How does a nanobody grip a surface where charged side chains sit among exposed aromatic rings, partly on strands and partly on loops? That is the problem posed by this site on a CHC2-type zinc finger domain-containing protein from Pseudomonadota. All structures and binding outcomes in this ranked series of variants are computed predictions, and none has been measured.

Target: MMTNQRKAARYSNTQAARKQNLNADYIKQTLAPRDLYRHELPGAPLKKHGWNDGGLCPFHSDNKPGSFRVNLATGAYKCFACGAAGADVIAFAMALYGLQFVEALAKLADDWGLAW

Starting nanobody: QVQLQESGGGLVQPGSSLRLSCAASGFDDDYDDMHWVRQAPGKGPEWVSIINEDGNHWNYATSVKGRFSISRDNPSKTLYLQMNSLRPEDSAVYYCARLGPDTSSVDFDFIQDYRGQGTQVTVSS

Modelled complex:
């Protein structure tokens, strides 16, 4: 059971832990895509195991619903309207926050209280 | 185990209309998102349109917006593409398709694993 105090403690120690434990495989094994996408895509129903309607695309602004998809098994995403795409939740964080790879790993670990 | 079969293609002149159909069989998942994808000779596949499982949300590639209309009839497990104002650049083999449930790839090459044999559309004067 993960608590807010455990998340805060990991956040305060991020610099040293990054060098030793931060990697893409750990993040993808530990952070469930459903948890991230439920937080980042309010209103998306996210009922299926694989590909789901993701609601409004966060990568372009004047869109209609129905073209953005997320995969809850793999973390992949695709917008068929604007072409935004990525293979996992790390790619999503990179695109959404304008972060480079290592920065996205650190942000996901910090935001989600992951041991690293 | 869904099998997809496209039909309705043909040879037409520019400005013509065609209606493509896609029949699904196998009873596995008639409520999945469905796509139309096309491929011209010597080119990679091009996404054309999507319709969601309920049929109440859809979108199109920019090259076909305003000319093409996607629809589906879930009781008959049939997907449609109404193509109006056809142009020579619309000439291609058209496929209906769905995404695989567990793939992390979003490239159309992997979508091809879940498509039919295609129907040829040729627009020439």
């Amino acid at each position: 059971m993960m608590t807010n105090q455990r998340k805060a403690a990991r956040y305060s120690n991020t610099q040293a832990a990054r060098k030793q434990n931060l990697n893409a495989d750990y993040i993808k094994q530990t952070l469930a895509p459903r948890d991230l996408y439920r937080h980042e895509l309010p209103g998306a129903p996210l009922k299926k195991h694989g590909w789901n309607d993701g609601g409004l695309c966060p990568f372009h602004s004047d869109n209609k619903p129905g073209s953005f998809r997320v995969n809850l098994a793999t973390g992949a995403y695709k917008c068929f309207a604007c072409g935004a795409a990525g293979a996992d939740v790390i790619a999503f964080a990179m695109a959404l926050y304008g972060l480079q790879f290592v920065e996205a790993l650190a942000k996901l670990a910090d935001d989600w209280g992951l041991a690293w | 185990q869904v099998q997809l079969q496209e039909s309705g293609g043909g040879l037409v002149q520019p400005g013509s209309s065609l209606r493509l159909s896609c029949a699904a069989s196998g009873f596995d998942d008639d409520y999945d998102d469905m796509h139309w994808v096309r491929q011209a000779p010597g080119k990679g596949p091009e996404w054309v349109s999507i319709i969601n499982e309920d049929g109440n949300h859809w979108n199109y590639a920019t090259s076909v917006k305003g000319r093409f209309s996607i629809s589906r009839d879930n009781p008959s497990k049939t997907l449609y593409l109404q193509m109006n104002s056809l142009r020579p650049e619309d000439s291609a083999v058209y496929y209906c398709a769905r995404l695989g449930p567990d793939t992390s790839s979003v490239d159309f090459d992997f979508i091809q694993d879940y498509r039919g044999q295609g129907t040829q559309v040729t627009v020439s004067s």

Numbering runs sequentially along each chain and follows no antibody scheme. The starting nanobody is the current lead until a mutant outranks it.

The first mutant, E53W, replaces a CDR2 glutamate that forms a salt bridge with target K48. It is predicted to bind more weakly and is set aside. Its placement on the target is too uncertain to assign new contacts, but losing the charge pair is a plausible cause.

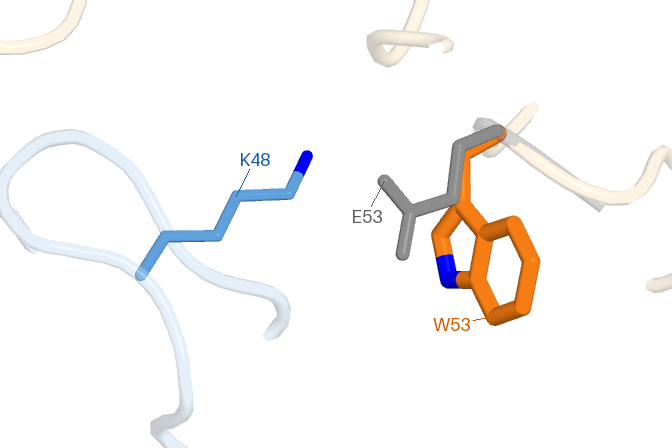
E53W near target K48, with the mutant laid onto the earlier design's pose, the old side chain in gray, the new one in orange and the target residue in blue. Here and below, any dashes link polar atoms that lie close in one sampled model; the text follows the consensus of the predictions, so the two can differ.

In CDR3, P101S replaces a proline whose backbone hydrogen-bonds to target N71. Predicted binding is essentially unchanged, so proline stays. Serine makes the same bond, which evidently does not need the ring, although binder S104 and V106 lose touch with target T74 and A85.

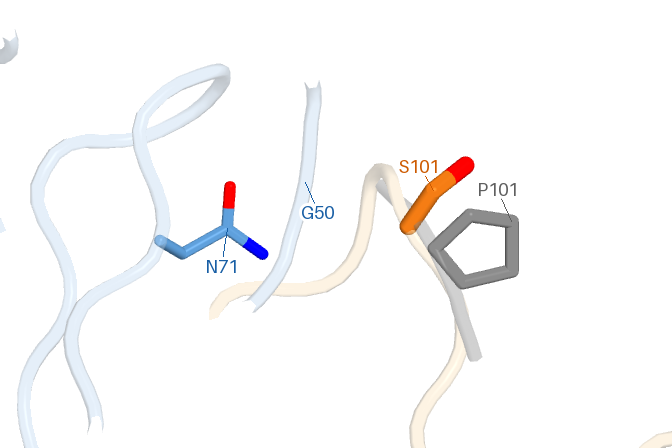
P101S beside target G50 and N71.

W58T exchanges a CDR2 tryptophan that only grazes target P65 for threonine. This mutant is predicted to bind more tightly and becomes the current lead. Threonine finds no stable partner here, and binder I50 loses contact with target R69, so the contacts do not explain the gain.

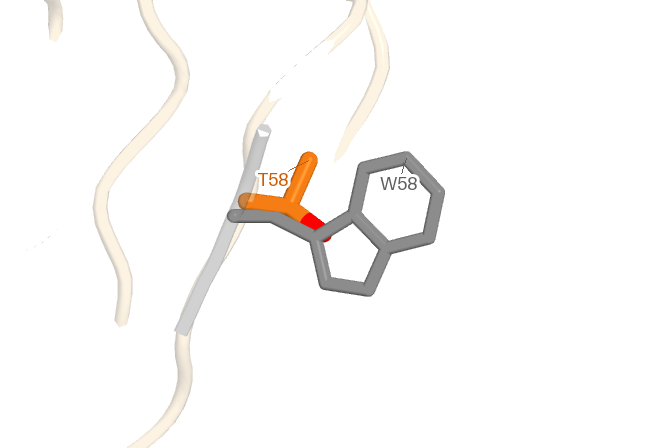
W58T, with no target residue close enough to draw.

D102Q/Q112F changes two CDR3 residues: D102 brushes target H49, A73 and T74, while Q112 has no consistent contact. Tighter binding is predicted, and both substitutions are carried forward. Q102 only skims target T74, but F112 settles against target F80. Binder I111 also gains target W51 and K78, while binder I50 leaves F80. The added nonpolar contact is a likely reason, though the pair does not separate the two substitutions.

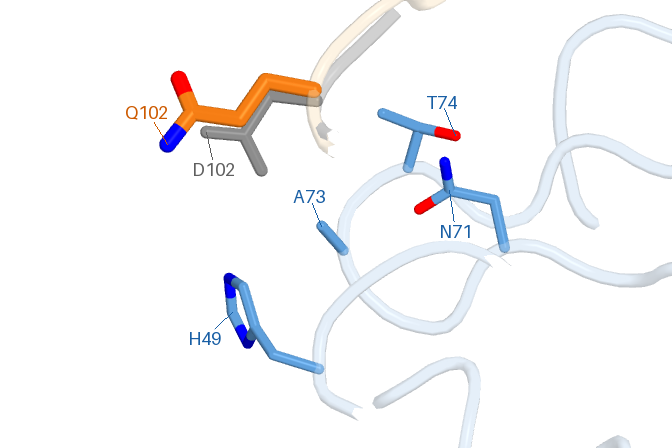
D102Q among target H49, N71, A73 and T74.

Back in CDR2, H57T replaces a histidine in marginal contact with target P65. The mutant is predicted to bind more tightly and takes over as the current lead. Threonine rests against P65, and binder N59 trades its packing against target S67 for a hydrogen bond to the target K64 backbone. Binder D33 gains a salt bridge to target K48, and binder I50 regains target R69. The smaller side chain may let the loop seat better.

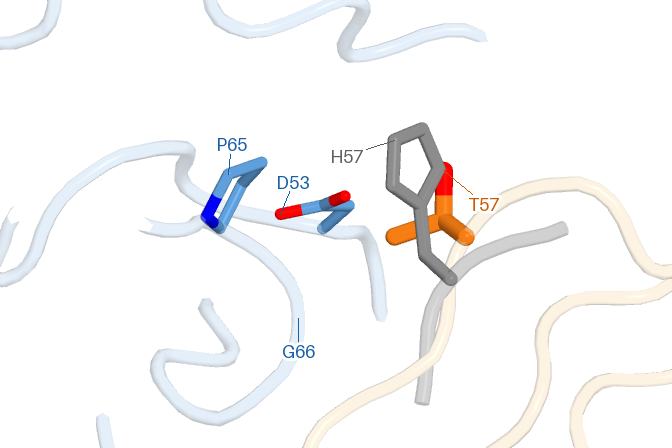
H57T beside target D53, P65 and G66.

G100S adds a side chain to a CDR3 glycine whose backbone hydrogen-bonds to target W51. The prediction is for tighter binding, and serine is kept. The bond persists and no new contact appears. Serine may limit the loop's flexibility, but the contacts themselves offer no explanation.

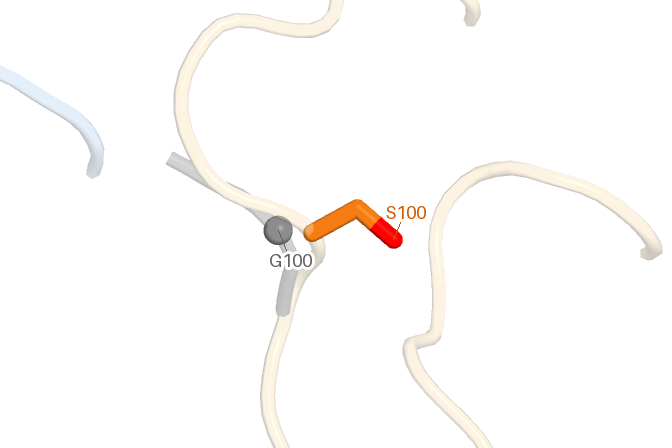
G100S, with no target residue near enough to show.

In CDR1, D32Y replaces an aspartate that pairs with target K48. This mutant is predicted to bind far more weakly, so aspartate remains. Tyrosine makes no lasting contact, and binder I50 loses target G66 while binder N59 regains target S67. As with E53W, removing a carboxylate from beside this lysine appears costly.

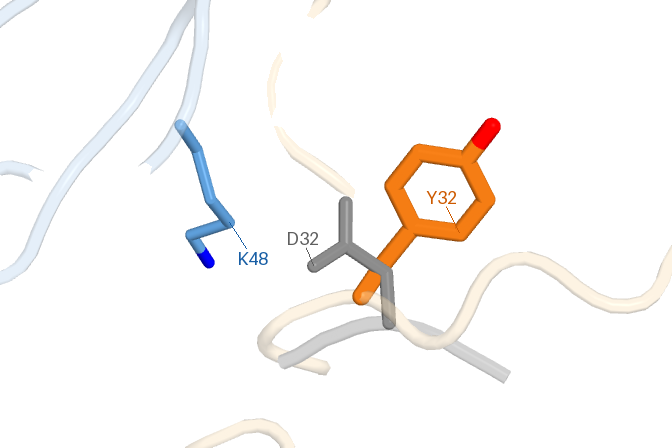
D32Y near target K48.

S100F puts phenylalanine in place of the CDR3 serine, which bonds through its backbone to target W51. Binding is predicted to be weaker, and the current lead stands. The bond survives and binder N59 even adds contacts with target K64 and S67. Perhaps the loop accommodates a large ring poorly when the target offers it no partner.

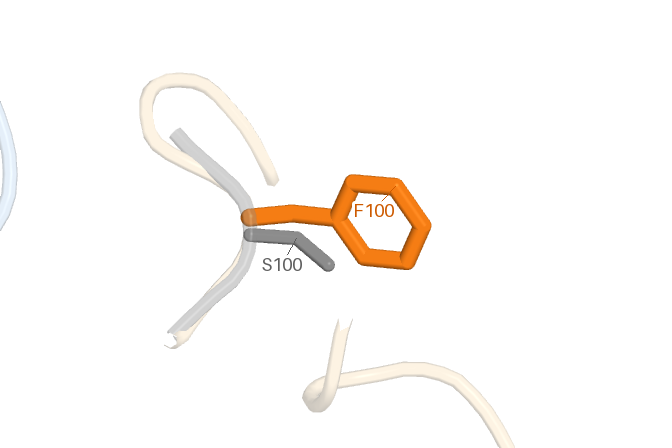
S100F, with no target residue within drawing range.

T57I/S100D alters both a CDR2 threonine, now lightly touching target D53, P65 and G66, and the serine bonded to target W51. The pair is predicted to bind about as tightly as the current lead and is not adopted. Isoleucine lies against P65 and aspartate keeps the backbone bond. Binder V106 gains a backbone hydrogen bond to target K78 as binder T103 loses one to target T74. Both substitutions may be neutral, or their effects may cancel.

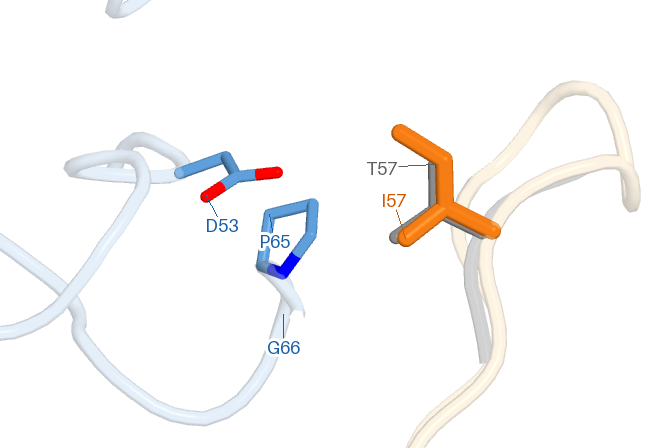
T57I beside target D53, P65 and G66.

T58Q/S104W replaces CDR2 T58, whose backbone by now hydrogen-bonds to target K64, and CDR3 S104, which sits against target T74. Predicted binding is much weaker, and neither is kept. Both new residues preserve those contacts, but hydrogen bonds from binder N59 to target K64 and binder T103 to target T74 disappear as nearby packing shifts. Extra bulk may displace the loops, though either substitution could be responsible.

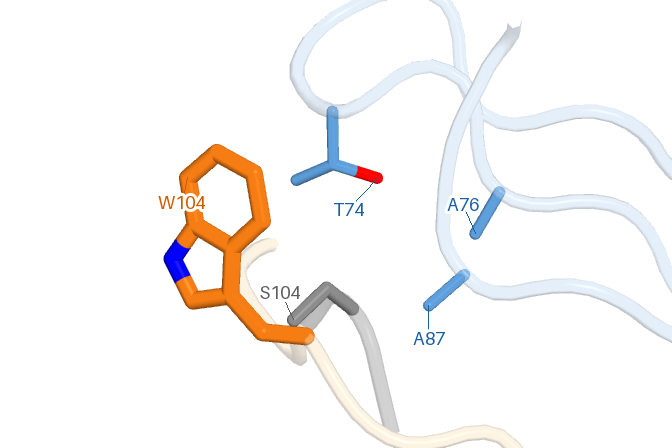
S104W among target T74, A76 and A87.

L99F enlarges a CDR3 leucine nestled among target W51, R69 and F80. The mutant is predicted to bind far more weakly and is dropped. Phenylalanine touches the same residues and binder I111 reaches F80, but the backbone bonds from binder S100 to target W51 and binder T103 to target T74 are lost. The ring probably wedges CDR3 out of position.

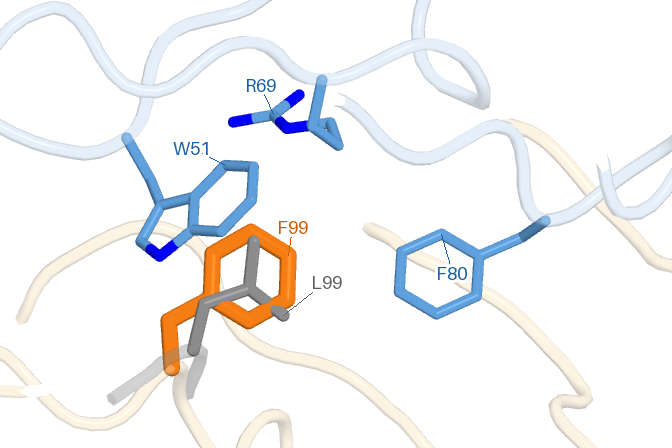
L99F among target W51, R69 and F80.

F112H swaps the CDR3 phenylalanine lying against target F80 for a smaller, more polar ring. Far weaker binding is predicted, so phenylalanine stays. Histidine holds no stable contact, and binder T58 and N59 lose their hydrogen bonds to target K64. This single substitution suggests that the F112 contact helps seat the wider interface.

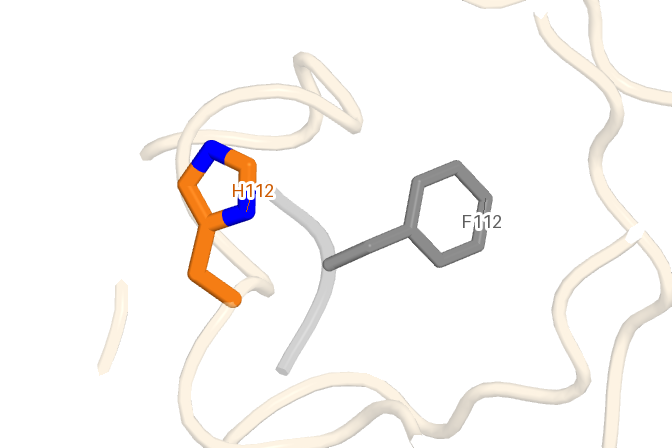
F112H, with the old binder laid onto the new pose and no target residue close enough to draw.

S100Y places tyrosine at the serine whose backbone bonds to target W51. It is predicted to bind more weakly, and serine is retained. The bond again survives, and binder Q102 and V106 gain hydrogen bonds to target H49 and K78, while binder S104 loses target T74. Together with S100F, this suggests that bulky rings suit the position poorly, even when contacts appear elsewhere.

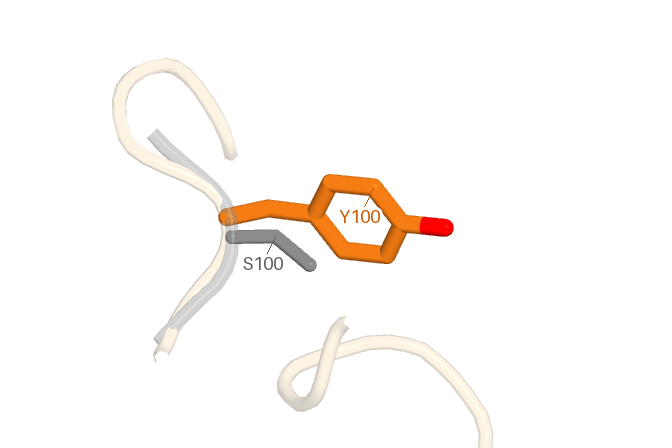
S100Y, with no target residue near enough to show.

E53D/Q102D shortens the CDR2 acid paired with target K48 and restores aspartate where glutamine brushes target H49, A73 and T74. The mutant is predicted to bind more tightly and becomes the current lead. Binder D53 keeps the salt bridge, and neighboring N52 now hydrogen-bonds to target R69 and the target's own D53. Binder D102 remains peripheral. The shorter acid at 53 may draw CDR2 closer, but its effect is not isolated.

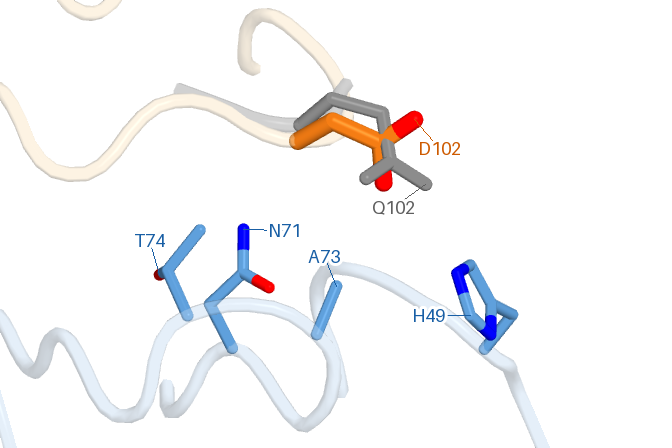
Q102D among target H49, N71, A73 and T74.

N59K/S105G replaces a CDR2 asparagine that hydrogen-bonds to the target backbone at K64 and P65 and touches G66, along with a CDR3 serine that grazes target W51. The pair is predicted to bind far more weakly and is discarded. Lysine keeps the K64 bond and adds a salt bridge to target D62 and a hydrogen bond to target S67, but the P65 bond goes, as do binder N52's contacts with target D53 and R69. Those losses may outweigh the gains, or glycine may loosen CDR3.

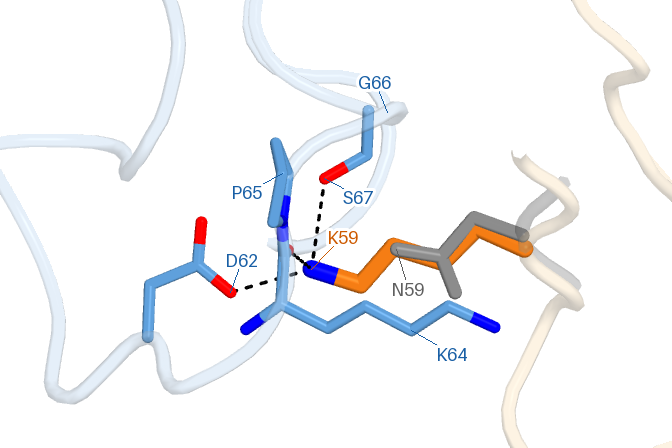
N59K beside target D62, K64, P65, G66 and S67.

I50Q puts a polar amide where a CDR2 isoleucine leans on target G66 and R69. The prediction is weaker binding, so isoleucine stays. Glutamine still touches G66 and now hydrogen-bonds to R69, against which binder D33 also packs. The new bond probably fails to repay the cost of stripping water from the amide.

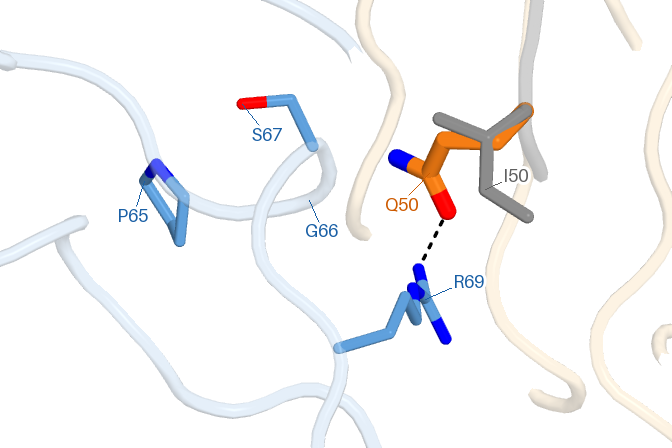
I50Q beside target P65, G66, S67 and R69.

The best design overall is the one produced by E53D/Q102D. It differs from the start by E53D/H57T/W58T/G100S/Q112F and is predicted to bind far more tightly, with a confidently modelled interface.

Final nanobody: QVQLQESGGGLVQPGSSLRLSCAASGFDDDYDDMHWVRQAPGKGPEWVSIINDDGNTTNYATSVKGRFSISRDNPSKTLYLQMNSLRPEDSAVYYCARLSPDTSSVDFDFIFDYRGQGTQVTVSS

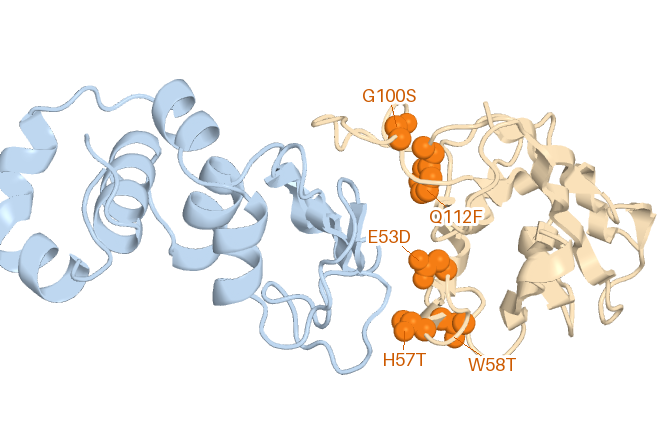
The whole final complex, with the target in pale blue, the binder in pale orange and side chains that differ from the start as orange spheres.

Against this target, the predictions favor acids facing the basic residues and well-fitted nonpolar side chains facing the rings. Binder D32, D33 and D53 surround target K48, with D33 also reaching target R69. Binder H35, W47, F108 and F112 gather around target F80, while binder L99 and I111 cover target W51. Shape and polarity both seem to matter: leucine is preferred to phenylalanine at 99, phenylalanine to histidine at 112, and isoleucine to glutamine at 50.

Around that core, the predictions favor compact binder residues, with threonine at 57 and 58 and serine at 100. They also favor preserving the hydrogen bonds made by binder N52, N59 and the CDR3 backbone. They argue against aromatic replacements for the acids at 32 and 53, against large rings at 99 or 100, and against accepting a new polar contact at the expense of the fit around it.